# Side-chain swaps in a minibinder against a Pedobacter DUF4251 protein

The target is a DUF4251 domain-containing protein from an unclassified Pedobacter, possibly just one domain of it: MKKLLILSVLIFSSYFAFAQSGNTKMMEMLKKMQNNNGKIMLVIEGKTFSEKSSFFQTPKGKFVLSTNMATATNTFAIVLPKKESGNYPFSTDKKEATTFVTRSGMYEVKSGTIRLINSGGKISGTFTGKAQKFIGKSGNQKPQGDLIPFSGSFSGLTE

The starting binder has 65 residues: MSEQEIENKIQAAANLLYFLLEEVDDDIPDDFADDGSGLVNYEVLSRDGDEVLIRVAGREFLIRV

The binder's first helix lies across a nonpolar target surface that includes M26, M29, M33, V64 and M69, with target lysines K60, K62 and K95 at its rim. A binder loop and a strand add outlying contacts.

No experiment supports the structures or outcomes here; all are computed predictions. Each design carries a pair of swaps and is compared with the parent, the best design so far.

## Design 1: L21K and D30M

Q: Can you tell me whether L21K with D30M improves or worsens predicted binding?

A: It worsens it, so the parent stays. Binder L21 rests against target M26, which lysine only grazes. Loop residue D30 forms a salt bridge with target K95, which uncharged methionine cannot replace. The binder also moves, and either loss could be responsible.

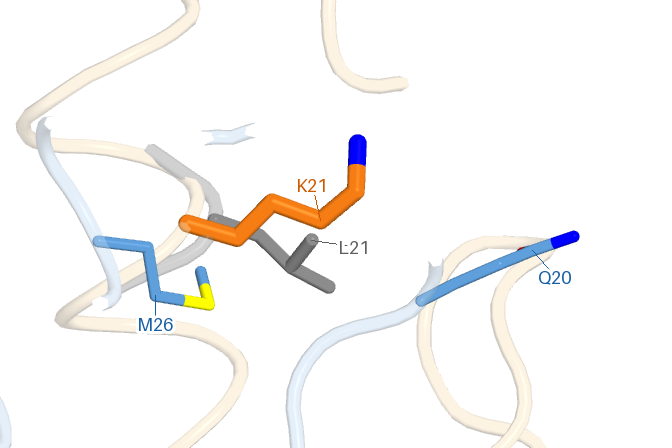
L21K near target Q20 and M26, with the old side chain gray, the new one orange and target residues blue. Dashes in these pictures mark polar contacts in a single prediction; the discussion ignores those that don't recur across predictions.

## Design 2: Y42P and R59Y

Q: Does Y42P with R59Y weaken the modelled interaction?

A: No, it tightens, and this becomes the parent. In the binder's loop, proline keeps tyrosine's contact with target S138 and adds G139. On the strand, R59 only brushes target L7, whereas tyrosine lies against target K3 and I6. An aromatic ring plausibly suits this largely nonpolar stretch, though the swaps are not tested separately.

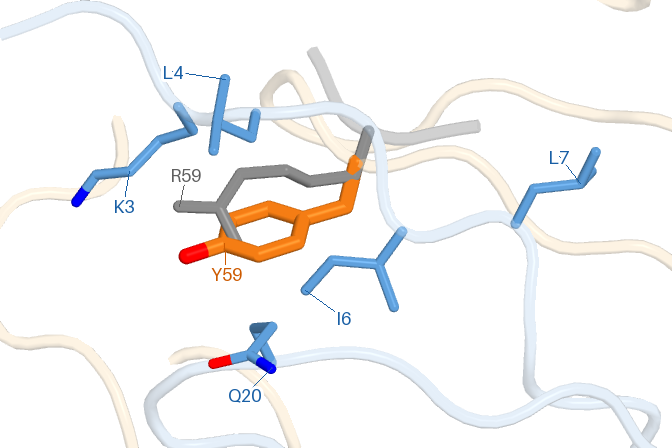
R59Y with target K3, L4, I6, L7 and Q20.

## Design 3: V24T and F32L

Q: Is predicted binding worse or better with V24T and F32L?

A: Neither; it is about the same, and the parent stays. At the end of the binder's helix, threonine retains valine's contacts with target K25 and M26, and hydrogen-bonds to target N23. The loop leucine loses phenylalanine's hold on target K94 and K95. Gain and loss may cancel, or both may be minor.

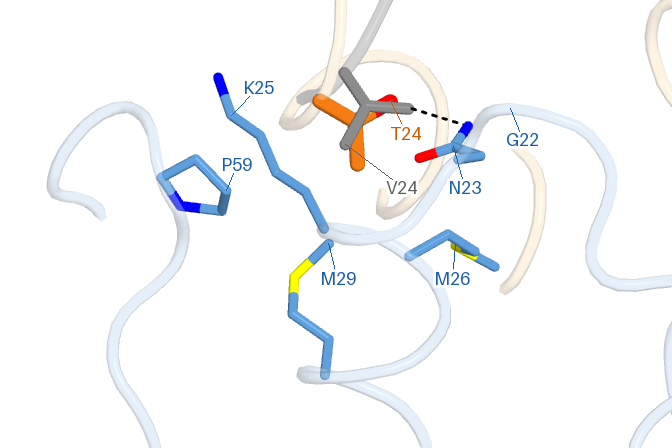
V24T with target N23, K25, M26 and M29.

## Design 4: L16F and S37W

Q: Could you let me know whether L16F with S37W is likely to hurt the interaction?

A: No, it is predicted to help, and both swaps carry forward. Midway along the binder's helix, phenylalanine keeps leucine's contacts with target M33 and M69 and reaches A77, apparently filling a nonpolar hollow more fully. In the loop, tryptophan adds target P143 to serine's contact with F134. Either could supply the gain.

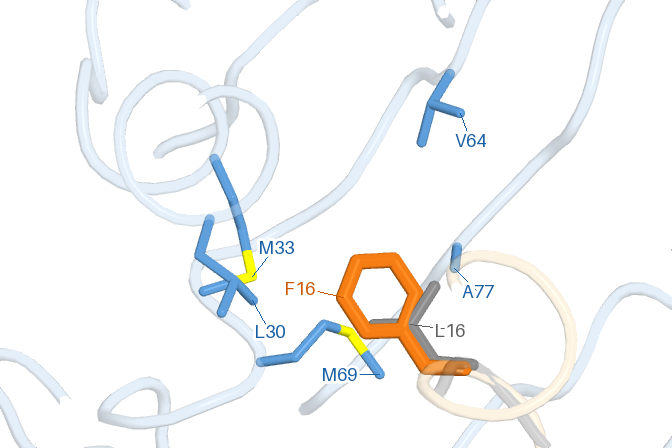
L16F with target L30, M33, V64, M69 and A77.

## Design 5: L20Q and E60D

Q: What does L20Q with E60D do to predicted affinity?

A: It lowers it sharply, so the parent stays. Binder L20 nestles among target M26, M29 and L30. Glutamine loses L30 and sets a polar amide against the methionines, the likelier source of trouble. Binder position 60 only skims the target with either acid.

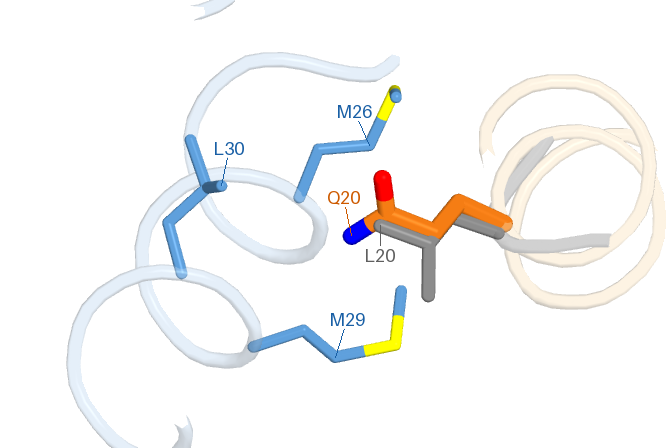
L20Q with target M26, M29 and L30.

## Design 6: L39I and E60R

Q: Should the L39I, E60R variant be considered a downgrade from the parent?

A: Yes, a predicted downgrade, and it is dropped. Loop residue L39 meets target M106 and F134, while isoleucine, branching closer to the backbone, keeps only F134. E60R reverses a charge on the binder's strand, where contact stays faint. These small contact changes do not clearly explain the decline.

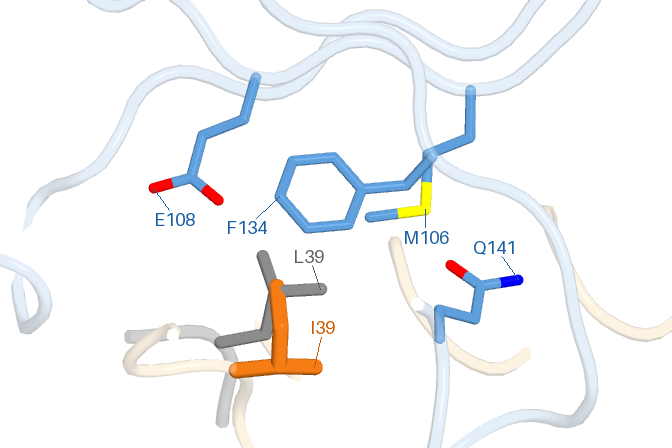
L39I with target M106, E108, F134 and Q141.

## Design 7: K9Q and F32L

Q: Does K9Q with F32L improve or worsen predicted binding?

A: It worsens it greatly, and the parent stays. Binder K9 hydrogen-bonds to the backbone of target A72 and T73, and the shorter, neutral glutamine loses those bonds. Leucine at binder position 32 retains target K94 and K95 this time. Since F32L also appears in the neutral design 3, suspicion falls on K9Q.

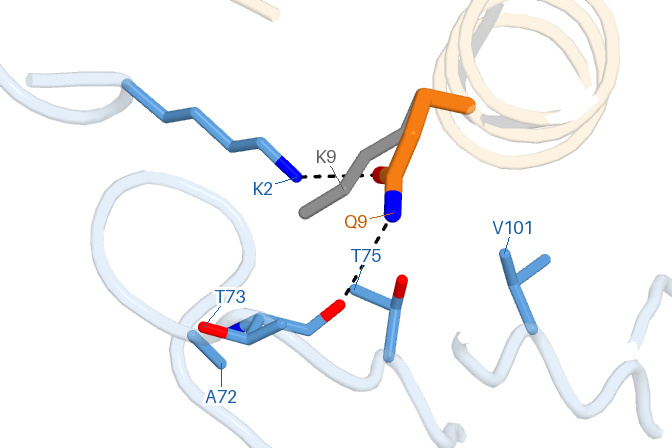
K9Q with target A72, T73, T75 and V101.

## Design 8: N8V and L62Y

Q: Does N8V with L62Y weaken the modelled interaction?

A: Yes, severely, so neither is kept. Binder N8 touches target V101 and M106 and hydrogen-bonds to Q141. Valine, with no polar side-chain group, retains only M106. On the binder's strand, L62Y trades target L10 for I6, and the binder repositions. The lost hydrogen bond may matter, but so may the bulkier tyrosine.

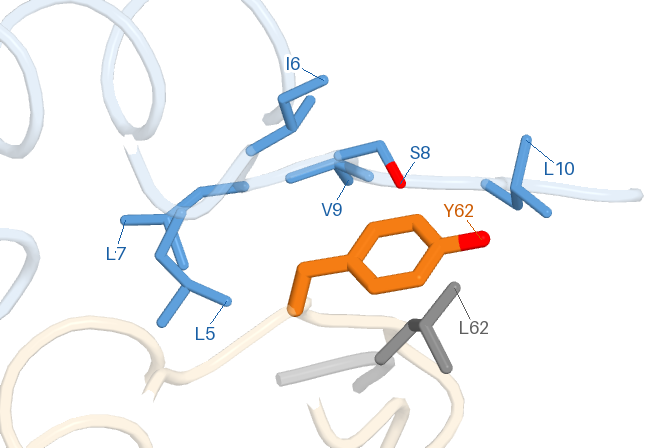
L62Y with target I6, L7, V9 and L10.

## Design 9: E7L and L39R

Q: Is predicted binding worse or better with E7L and L39R?

A: Neither, and the parent stays. Leucine gives up binder E7's hydrogen bonds to target S138, and arginine gives up binder L39's contacts with target M106 and F134. The binder resettles, with its Q4 finding target G139 and Q141. This edge seems adaptable, which also casts doubt on the lost M106 contact as an explanation for design 6.

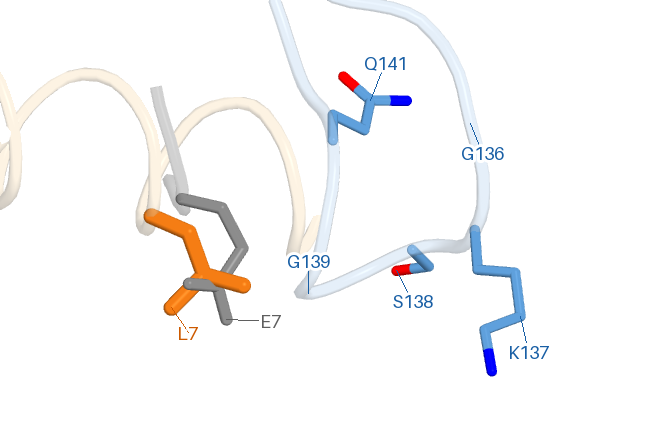
E7L with target K137, S138, G139 and Q141.

## Design 10: W37S and P42Y

Q: Is W37S with P42Y likely to hurt the interaction?

A: No, it is predicted to help, and this becomes the parent. Both swaps restore starting residues in the binder's loop. Serine only grazes target F134 and P143, where tryptophan sat, and tyrosine lacks proline's contacts with target S138 and G139. As the binder adjusts, its F16 gains target V64 and its E7 bonds to the backbone of target G139. Better seating of the helix may outweigh the loop contacts.

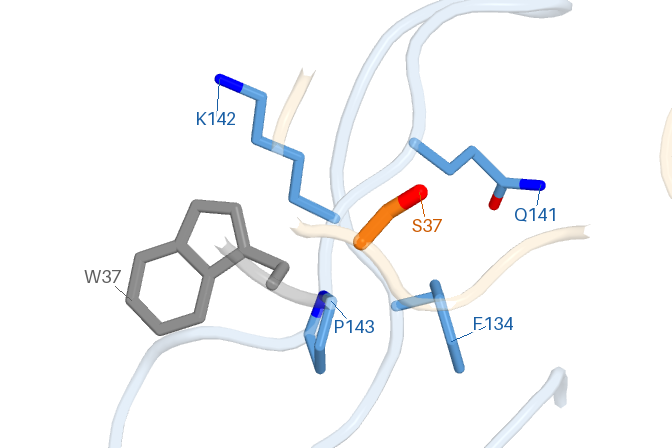
W37S with target F134, Q141, K142 and P143.

## Design 11: F16Y and L62Q

Q: What does F16Y with L62Q do to predicted affinity?

A: It lowers it steeply, so the parent stays. At binder position 16, tyrosine hydrogen-bonds to target S66 but loses V64, and its hydroxyl may fit poorly in the nonpolar hollow. Binder L62 has no lasting target contact and glutamine makes only faint ones, so any harm there could be indirect.

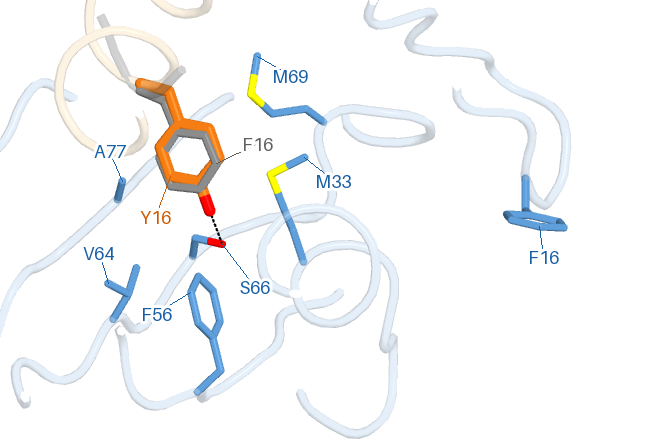
F16Y with target M33, V64, S66, M69 and A77.

## Design 12: L17E and L62Y

Q: Is the L17E, L62Y variant a downgrade from the parent?

A: Yes, a large predicted downgrade, and it is dropped. Binder L17 lightly borders target M26 and L30, whereas glutamate only brushes target V9. Tyrosine at binder position 62 picks up target L7, but the binder moves and its L20 and L21 leave target M26. A charge beside this greasy patch may be disruptive, although L62Y also features in an earlier large loss.

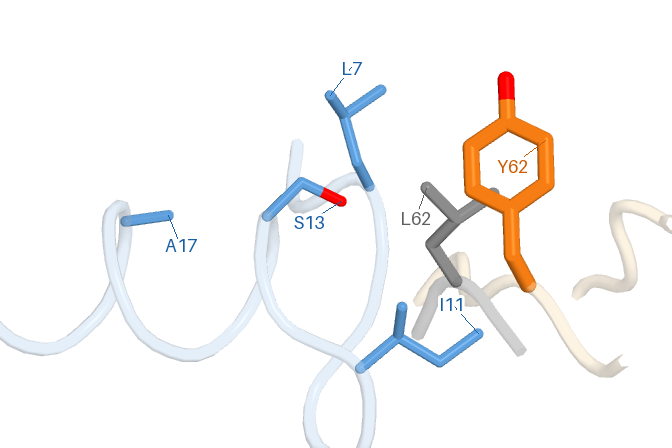
L62Y with target L7, I11, S13 and A17.

## Design 13: Y18M and G58L

Q: Can you tell me whether Y18M with G58L improves or worsens predicted binding?

A: Neither; it looks neutral, and the parent stays. Methionine drops binder Y18's glancing contact with target K95, while leucine adds one with target L4 where the binder's glycine had none. Both positions appear peripheral.

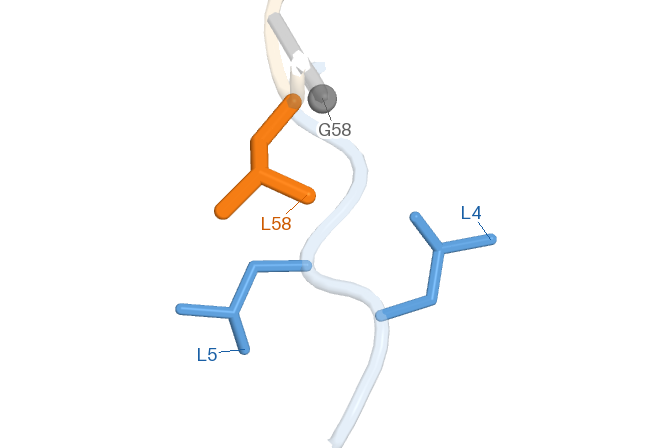
G58L with target L4 and L5.

## Design 14: Q4M and F16K

Q: Does Q4M with F16K weaken the modelled interaction?

A: Yes, greatly, so neither is kept. Early in the binder's helix, methionine turns glutamine's light touch into firmer contact with target K137, S138 and Q141. Lysine at binder position 16 hydrogen-bonds to target T67 and keeps M69, but abandons M33, V64 and A77. Replacing the ring with a charge is the likelier cause.

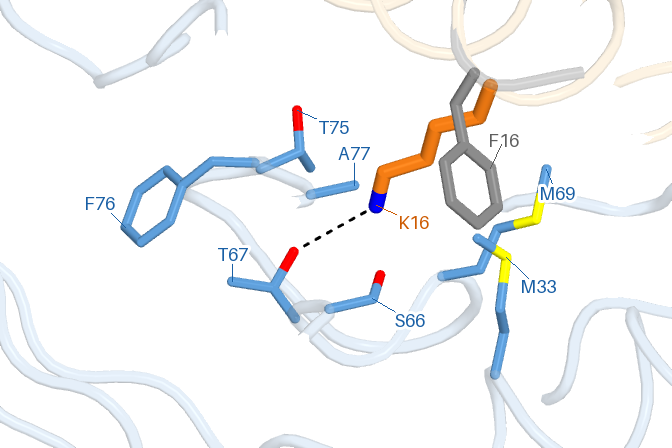
F16K with target M33, T67, M69 and A77.

## Design 15: K9W and E23D

Q: Is predicted binding worse or better with K9W and E23D?

A: Much worse, and the parent stays. Tryptophan meets target F12 but forfeits binder K9's bond to the backbone of target A72. At binder position 23, aspartate keeps glutamate's hydrogen bonds to target T58 and K60, but loses M29 and the salt bridge with K62, probably for lack of reach. Either swap could be costly.

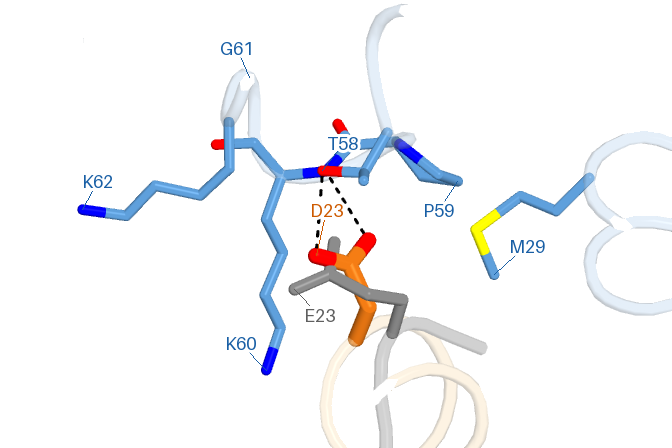
E23D with target M29, T58, K60 and K62.

## Design 16: F16Y and G58S

Q: Is F16Y with G58S likely to hurt the interaction?

A: Yes, it is predicted to hurt, and the parent stays. Tyrosine again loses target V64, now without a bond to S66, while the new loop serine only skims target K3. The recurrence implicates the hydroxyl. The milder decline than in design 11 hints that L62Q adds harm there.

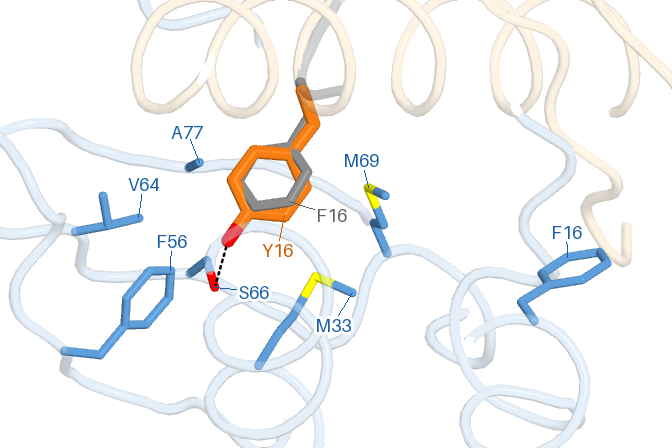
F16Y with target M33, V64, S66, M69 and A77.

## Design 17: F16A and L21R

Q: What does F16A with L21R do to predicted affinity?

A: It lowers it sharply, so the parent stays. Of the ring's partners, target M33, V64, M69 and A77, alanine only just reaches M69. Arginine preserves binder L21's contact with target M26, making the vacated hollow the more persuasive explanation.

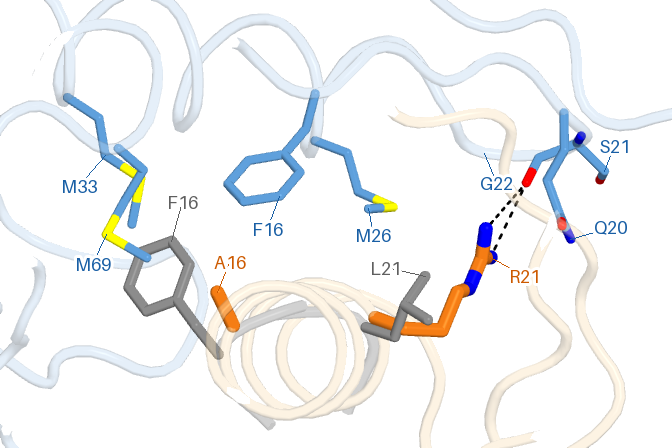
F16A and L21R with target M26, M33 and M69.

## What the predictions favor

Design 10 is the best overall, with a confidently modelled interface and far better predicted binding than the start, from which it differs only by L16F and R59Y: MSEQEIENKIQAAANFLYFLLEEVDDDIPDDFADDGSGLVNYEVLSRDGDEVLIRVAGYEFLIRV

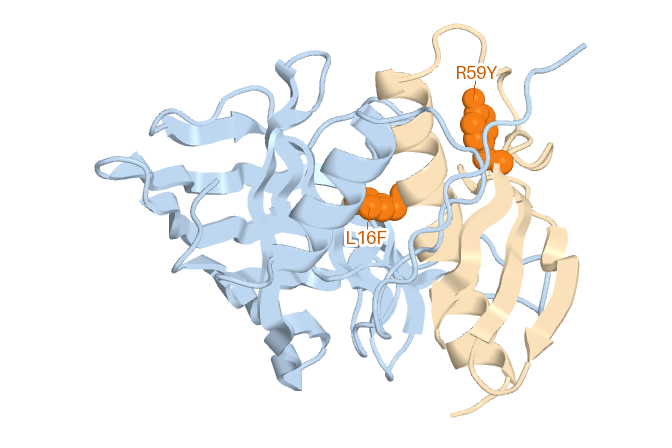
The whole final complex, with the target pale blue, the binder pale orange and side chains that differ from the start as orange spheres.

Because swaps come in pairs, individual preferences are inferences. The predictions favor a nonpolar helix face: phenylalanine at binder position 16 against target M33, V64, M69 and A77, and leucines at binder positions 20 and 21 against target M26. Binder F19, never swapped, covers target V64 and V79. On the strand, binder Y59 and F61 end up against target F18.

Around this core, the predictions favor polar side chains with the right reach. Binder N8 bonds to target Q141, binder K9 to the backbone of target A72, and binder E23 to target T58, K60 and K62. The binder's acidic E22, D26 and D30 pair with target K95 and K60.

The models argue against making binder position 16 small, charged or hydroxyl-bearing, and against polar replacements for binder L17 or L20. Every design that replaces binder K9, L21, E60 or L62 also fares worse. Extra contacts from the binder's loop are no sure gain, since the best design does without those of W37 and P42.